# A minibinder against a DUF3223 domain

The surface covered in this study has two parts: a helical face, where aliphatic side chains lie among lysines, and a neighbouring stretch of strand that carries a tryptophan. It belongs to a DUF3223 domain-containing protein from Burkholderiales, and its partner is a helical minibinder of 93 residues.

Target sequence: MAKSVMLNNGRQWRTQHDALEHFKQMLARYRNGERVADPSDHADLCALISRYDEFVPAGEDTKAGQGVSHFSRESNASAGWTTDGFHVHRLDSTSIDFSYIEAVKCASEPVSKT

Starting binder: NEQLERIRELFRRFMQFALDDWRSFEDEGDEDIFEFLFENAADNFADNVLRRFGESAMAEAERMIQEAERRKEEYEQRGGDPDQFFREMLRQQ

Every structure and binding outcome here is computed rather than measured. Each design makes changes to the current lead, the best binder so far, which at first is the starting sequence.

## Helix 2 across the target surface

In the starting model, binder I33, F36 and L37 cover the target's helical face around L20 and I101. Binder D30 pairs with target K105, while binder N40 and D43 meet target K24. Along the strand, binder F45, N48, M64 and Q93 gather around target W81.

The first design combines D32N, E35Y and N44V. With these present, the binder's hold is predicted to loosen greatly. Binder D32 and N44 only graze the target beforehand, and E35 has no stable partner. The variant cannot be placed reliably, so contacts do not explain the loss.

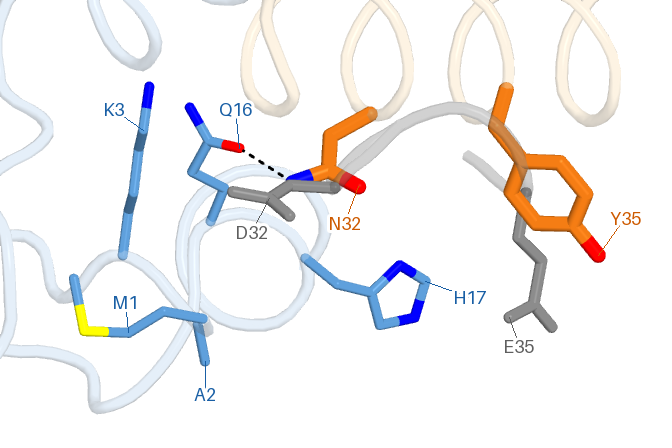
D32N and E35Y near target K3, Q16 and H17, with old side chains gray, new ones orange and target residues blue. Throughout, dashed lines are the polar contacts of just the one model drawn; the description keeps to bonds found in a majority of the models.

The F36L, F45V and Q93S variant is modelled to engage less strongly than the current lead. Binder F36 originally touches target L20, E21, K24, Y100 and I101, while the other two positions lie against target W81. All three side chains shrink and no dependable pose emerges, which suggests lost packing without singling out one change.

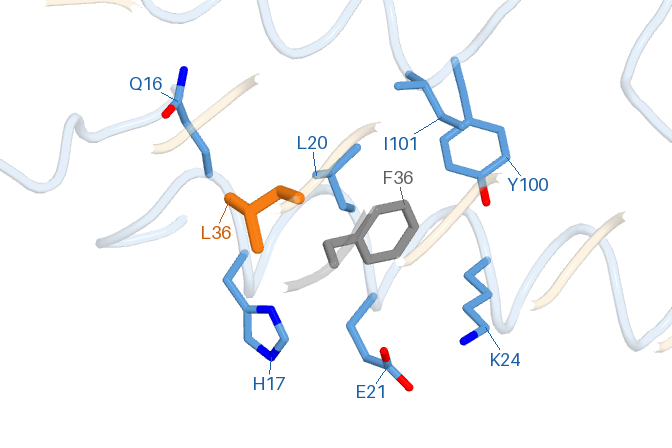
F36L among target L20, E21, K24, Y100 and I101.

According to the prediction, F45E alone makes the binder far worse at holding the target. A carboxylate replaces the ring resting on target W81, and the binding geometry becomes uncertain. The charged group is probably a poor substitute for a nonpolar surface.

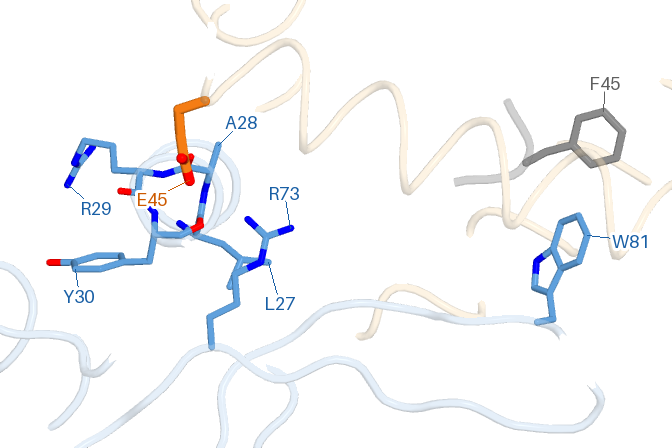
F45E laid onto the earlier pose, with target residues including R73 and W81.

Relative to the current lead, a design with I33Q, N40Y and N48T is expected to bind much worse. These changes disturb, respectively, packing against target Q16, L20 and K105, a hydrogen bond to target K24, and hydrogen bonds to target T82. No trustworthy complex results, and their shares cannot be separated.

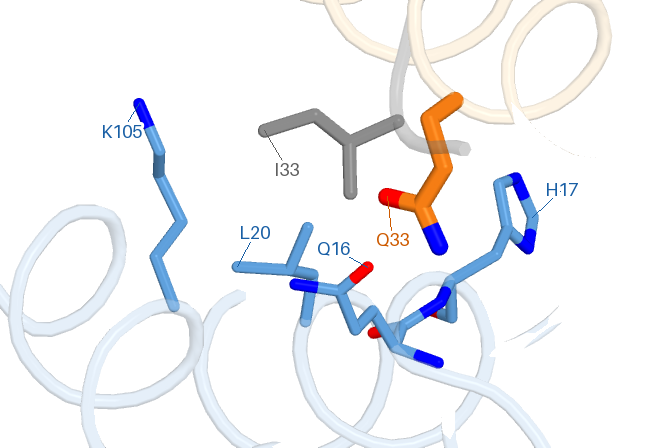
I33Q laid onto the earlier pose beside target Q16, L20 and K105.

Consider D30E, D32Y and E39D, which together leave predicted binding about level. Binder E30 keeps the salt bridge to target K105, Y32 reaches target H17 and L20, and D39 has no lasting contact. The pose shifts and binder I33 leaves target L20, so gains may offset losses. The changes are not kept.

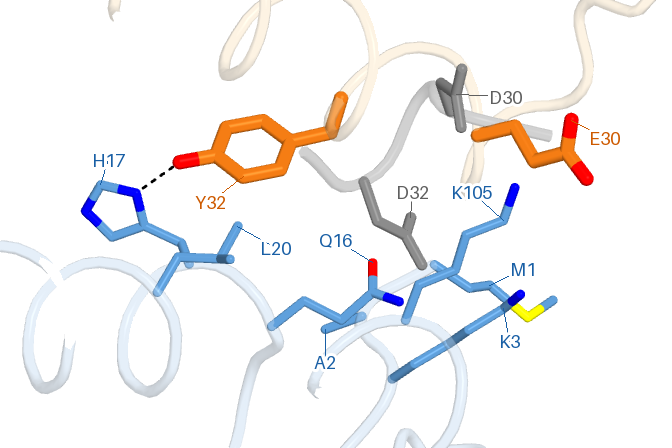
D32Y and D30E near target H17, L20 and K105.

Provided F45K is present, the modelled hold loosens. Lysine has a long aliphatic stem but no flat ring to set against target W81, and the variant finds no reliable placement.

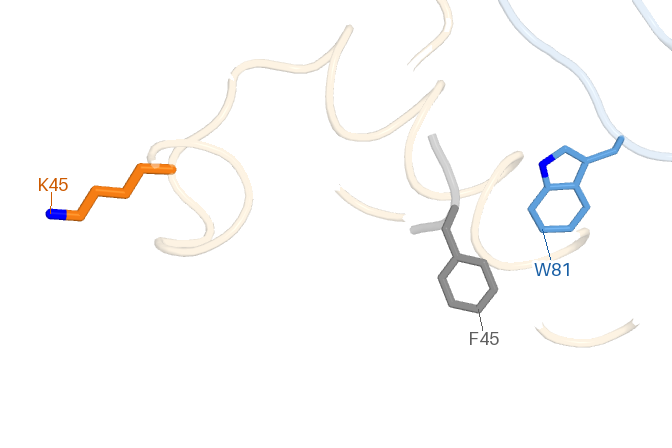
F45K laid onto the earlier pose beside target W81.

The F45R variant is predicted to engage less strongly than the current lead. Arginine can stack on tryptophan, yet no convincing pose appears. Charges of both signs fare poorly at binder position 45, suggesting a need for hydrophobic bulk, either against target W81 or within the binder's own fold.

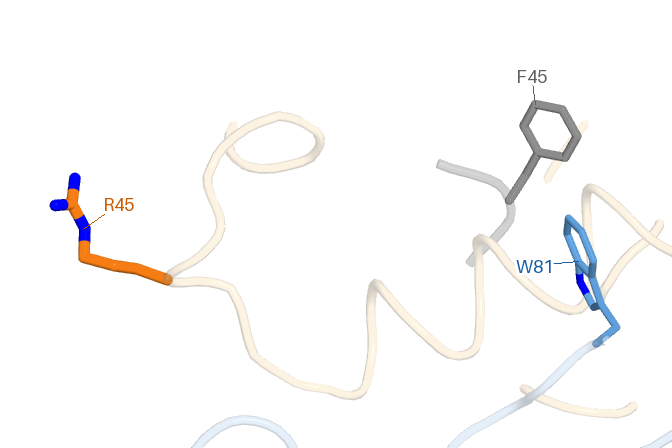
F45R laid onto the earlier pose beside target W81.

## Helix 1 and the strand side of the site

By the prediction, L10I makes the binder about as good at holding the target as before. Neither isomer makes a persistent contact from this helix 1 position, and the starting sequence remains the current lead.

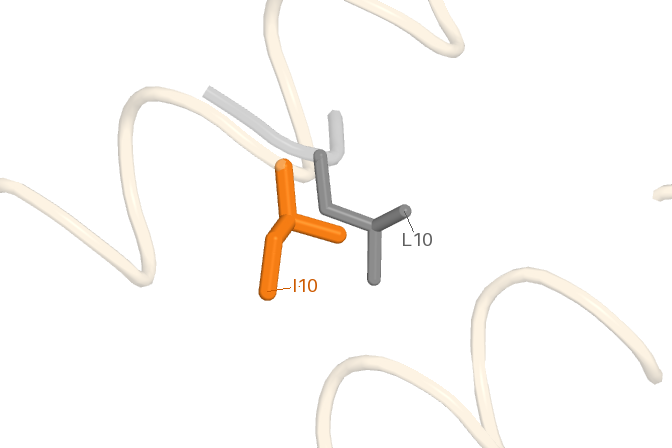
L10I, with no target residue close enough to draw.

Relative to the current lead, N44E is predicted to bind far better, and it is carried forward. On helix 2, the old asparagine brushes target W81 and T83, and the glutamate only brushes target T83 and D84. The whole binder shifts, however: its L10, R13 and F14 now lie against target W81, while its D30 and I33 give up contacts on the helical face. The gain plausibly comes from recruiting helix 1, though the contacts do not show why glutamate prompts the move.

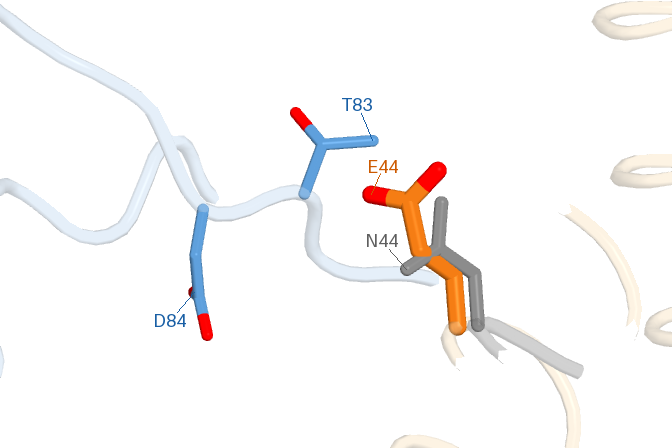
N44E beside target T83 and D84.

Consider R13Y with S24D, a pair that sharply worsens computed binding. Binder Y13 still meets target W81, and D24 turns a glancing contact with target K105 into a backbone hydrogen bond. The pose moves and binder R51 loses its packing against target T82, but this hardly accounts for so large a drop.

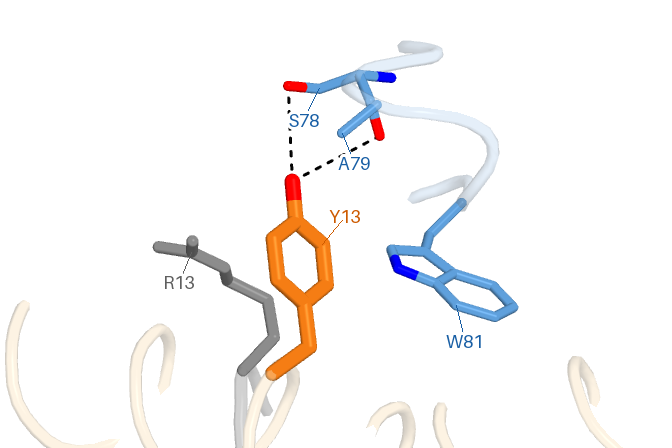
R13Y near target S78, A79 and W81.

With L10R, R13Y and F25M in place, the hold is expected to loosen. Binder positions 10 and 13 leave target W81, and position 25 leaves target I101 and K105. In the shifted pose binder F11 reaches the tryptophan instead, apparently too little to repay losses at both ends of the site.

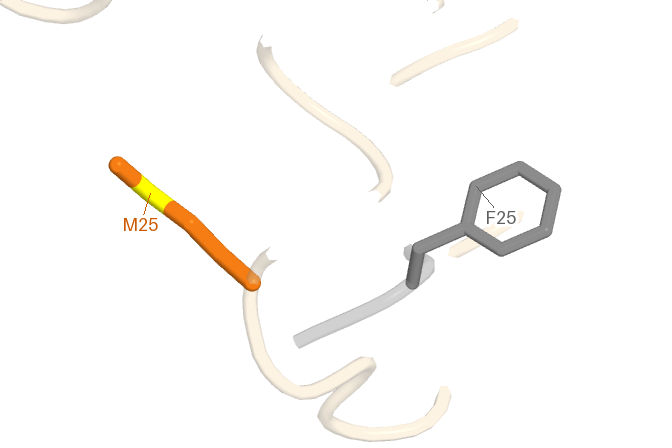
F25M, with the old binder laid onto the new pose and no target residue near enough to draw.

## The helical face and its lysine rim

The F25Y and F36V variant is modelled to engage far less strongly than the current lead. Both phenylalanines touch target I101 beforehand, and binder F36 also spreads over target H17, L20, K24 and Y100. The variant has no well-defined pose. Valine probably cannot cover this area, although the added hydroxyl at position 25 may also cost something.

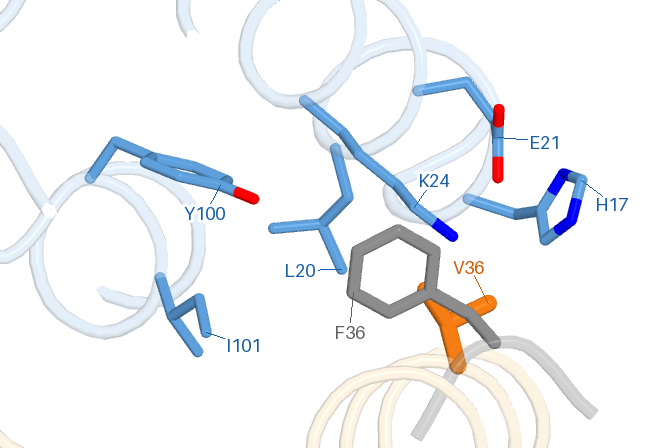
F36V among target H17, L20, K24, Y100 and I101.

According to the prediction, D32A with I33V makes the binder better at holding the target, and both changes join the current lead. Binder A32 keeps the contact with target H17, while V33 retains target Q16 and adds target L20. Small nonpolar residues may fit here more closely and spare the cost of stripping water from a carboxylate, but neither change is tested alone.

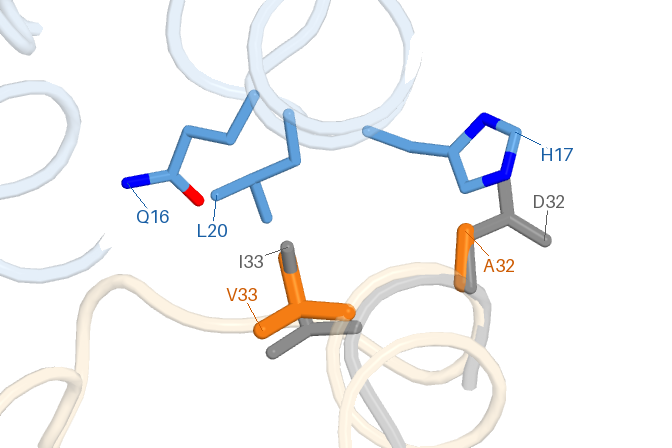
I33V and D32A beside target Q16, H17 and L20.

Against the current lead, D21N is expected to bind about the same, and it is not adopted here. Acid and amide both rest against target I101, suggesting that this contact depends little on charge. Other contacts come and go without a clear net effect.

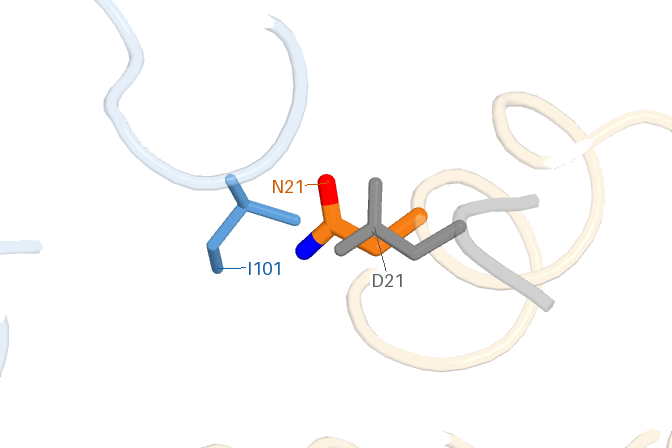
D21N beside target I101.

Consider R13K, D21N and E28D, which together improve predicted binding and are all kept. Binder K13 and N21 preserve the contacts with target W81 and I101. In the binder's loop, E28 pairs only with target K3, whereas the shorter D28 bridges target K3 and K105, despite approaching the target's acidic E109. Binder E44 also gains a hydrogen bond to the backbone of target D84. The extra salt bridge is a plausible cause, but no design isolates it.

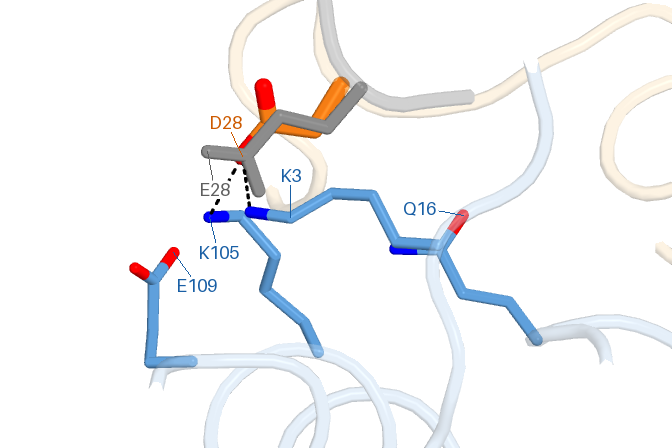
E28D among target K3, Q16, K105 and E109.

Once F25E, A32E and E39H are present, the computed hold loosens greatly. Binder F25 spans target Q16, L20, I101 and K105, and glutamate keeps none of these. Binder E32 finds backbone hydrogen bonds at target Q16 and H17, while H39 has no stable partner. The pose shifts, drawing binder K13, F14 and F17 off target W81. Trading an aromatic anchor for a charge probably contributes.

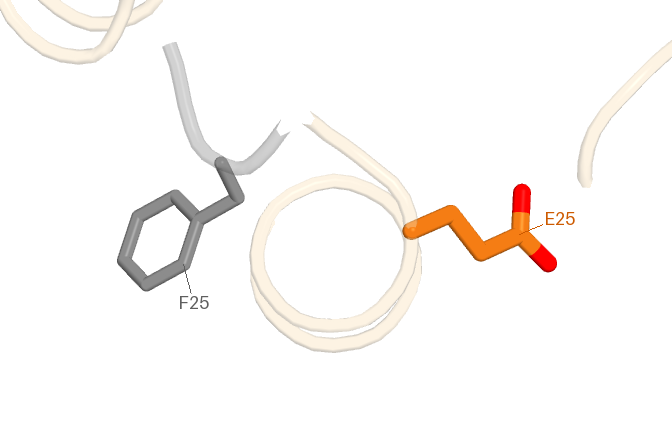
F25E, with the old binder laid onto the new pose and no target residue within drawing range.

## Around the target's W81

The L10Y, F14M and E26R variant is predicted to engage less strongly than the current lead. Binder Y10 and M14 both still touch target W81, and the tyrosine adds a hydrogen bond to the backbone of target G80. Losing the ring at position 14, or reversing a charge near target K105 at position 26, may outweigh that bond.

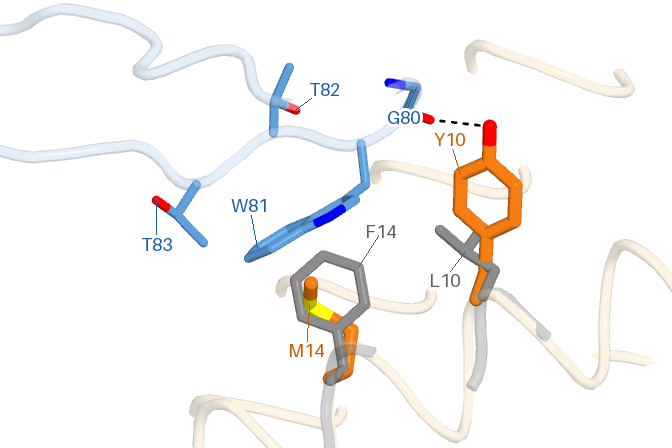
L10Y and F14M near target G80, W81, T82 and T83.

In the prediction, L10M, K13Q and E44Y make the binder worse at holding the target. Binder M10 only skims target W81, although Q13 keeps its contact there and Y44 gains one. Elsewhere, binder N40 loses its hydrogen bond to target K24. The new contacts seem not to repay the lost ones, and the current lead stands.

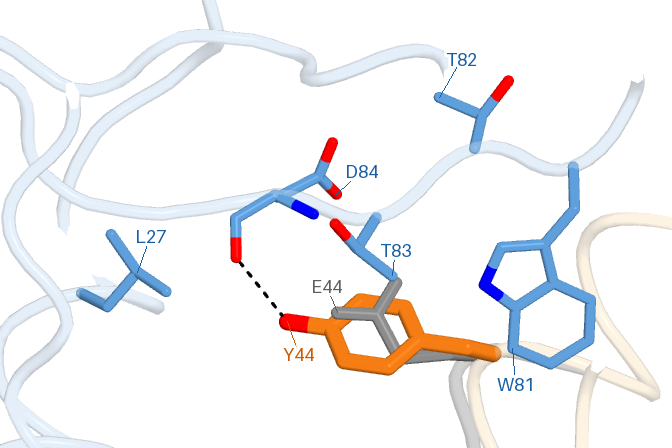
E44Y near target W81, T82, T83 and D84.

## The interface as a whole

The best design overall carries R13K, D21N, E28D, D32A, I33V and N44E, and is predicted to bind far better than the start.

Its sequence: NEQLERIRELFRKFMQFALDNWRSFEDDGDEAVFEFLFENAADEFADNVLRRFGESAMAEAERMIQEAERRKEEYEQRGGDPDQFFREMLRQQ

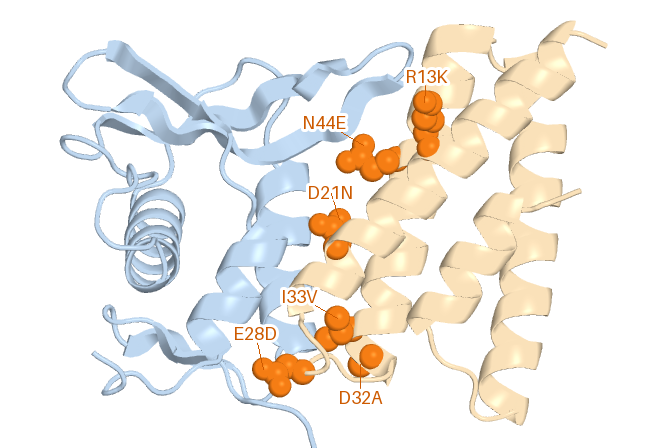
The final complex, with the target pale blue, the binder pale orange and side chains that differ from the start as orange spheres.

The predictions favor a binder that covers two hydrophobic sites. On the target's helical face, around L20 and I101, they favor phenylalanines at binder positions 25 and 36, supported by L37 and small nonpolar residues at 32 and 33. Around target W81, they favor binder L10, F14 and F17 with the long side chain of K13, a helix 1 arrangement that appears once position 44 is glutamate.

Polar residues complete the modelled rim. Binder D28 pairs with target K3 and K105, binder N40 and D43 meet target K24, and binder N48 and R51 hydrogen-bond to target T82.

The clearest thing to avoid is a charge in place of binder F45, at least in the starting pose. Evidence from combined changes also argues against shrinking binder F36, replacing F25, or adding tyrosines around the target's tryptophan, where extra hydrogen bonds come with no gain in predicted binding.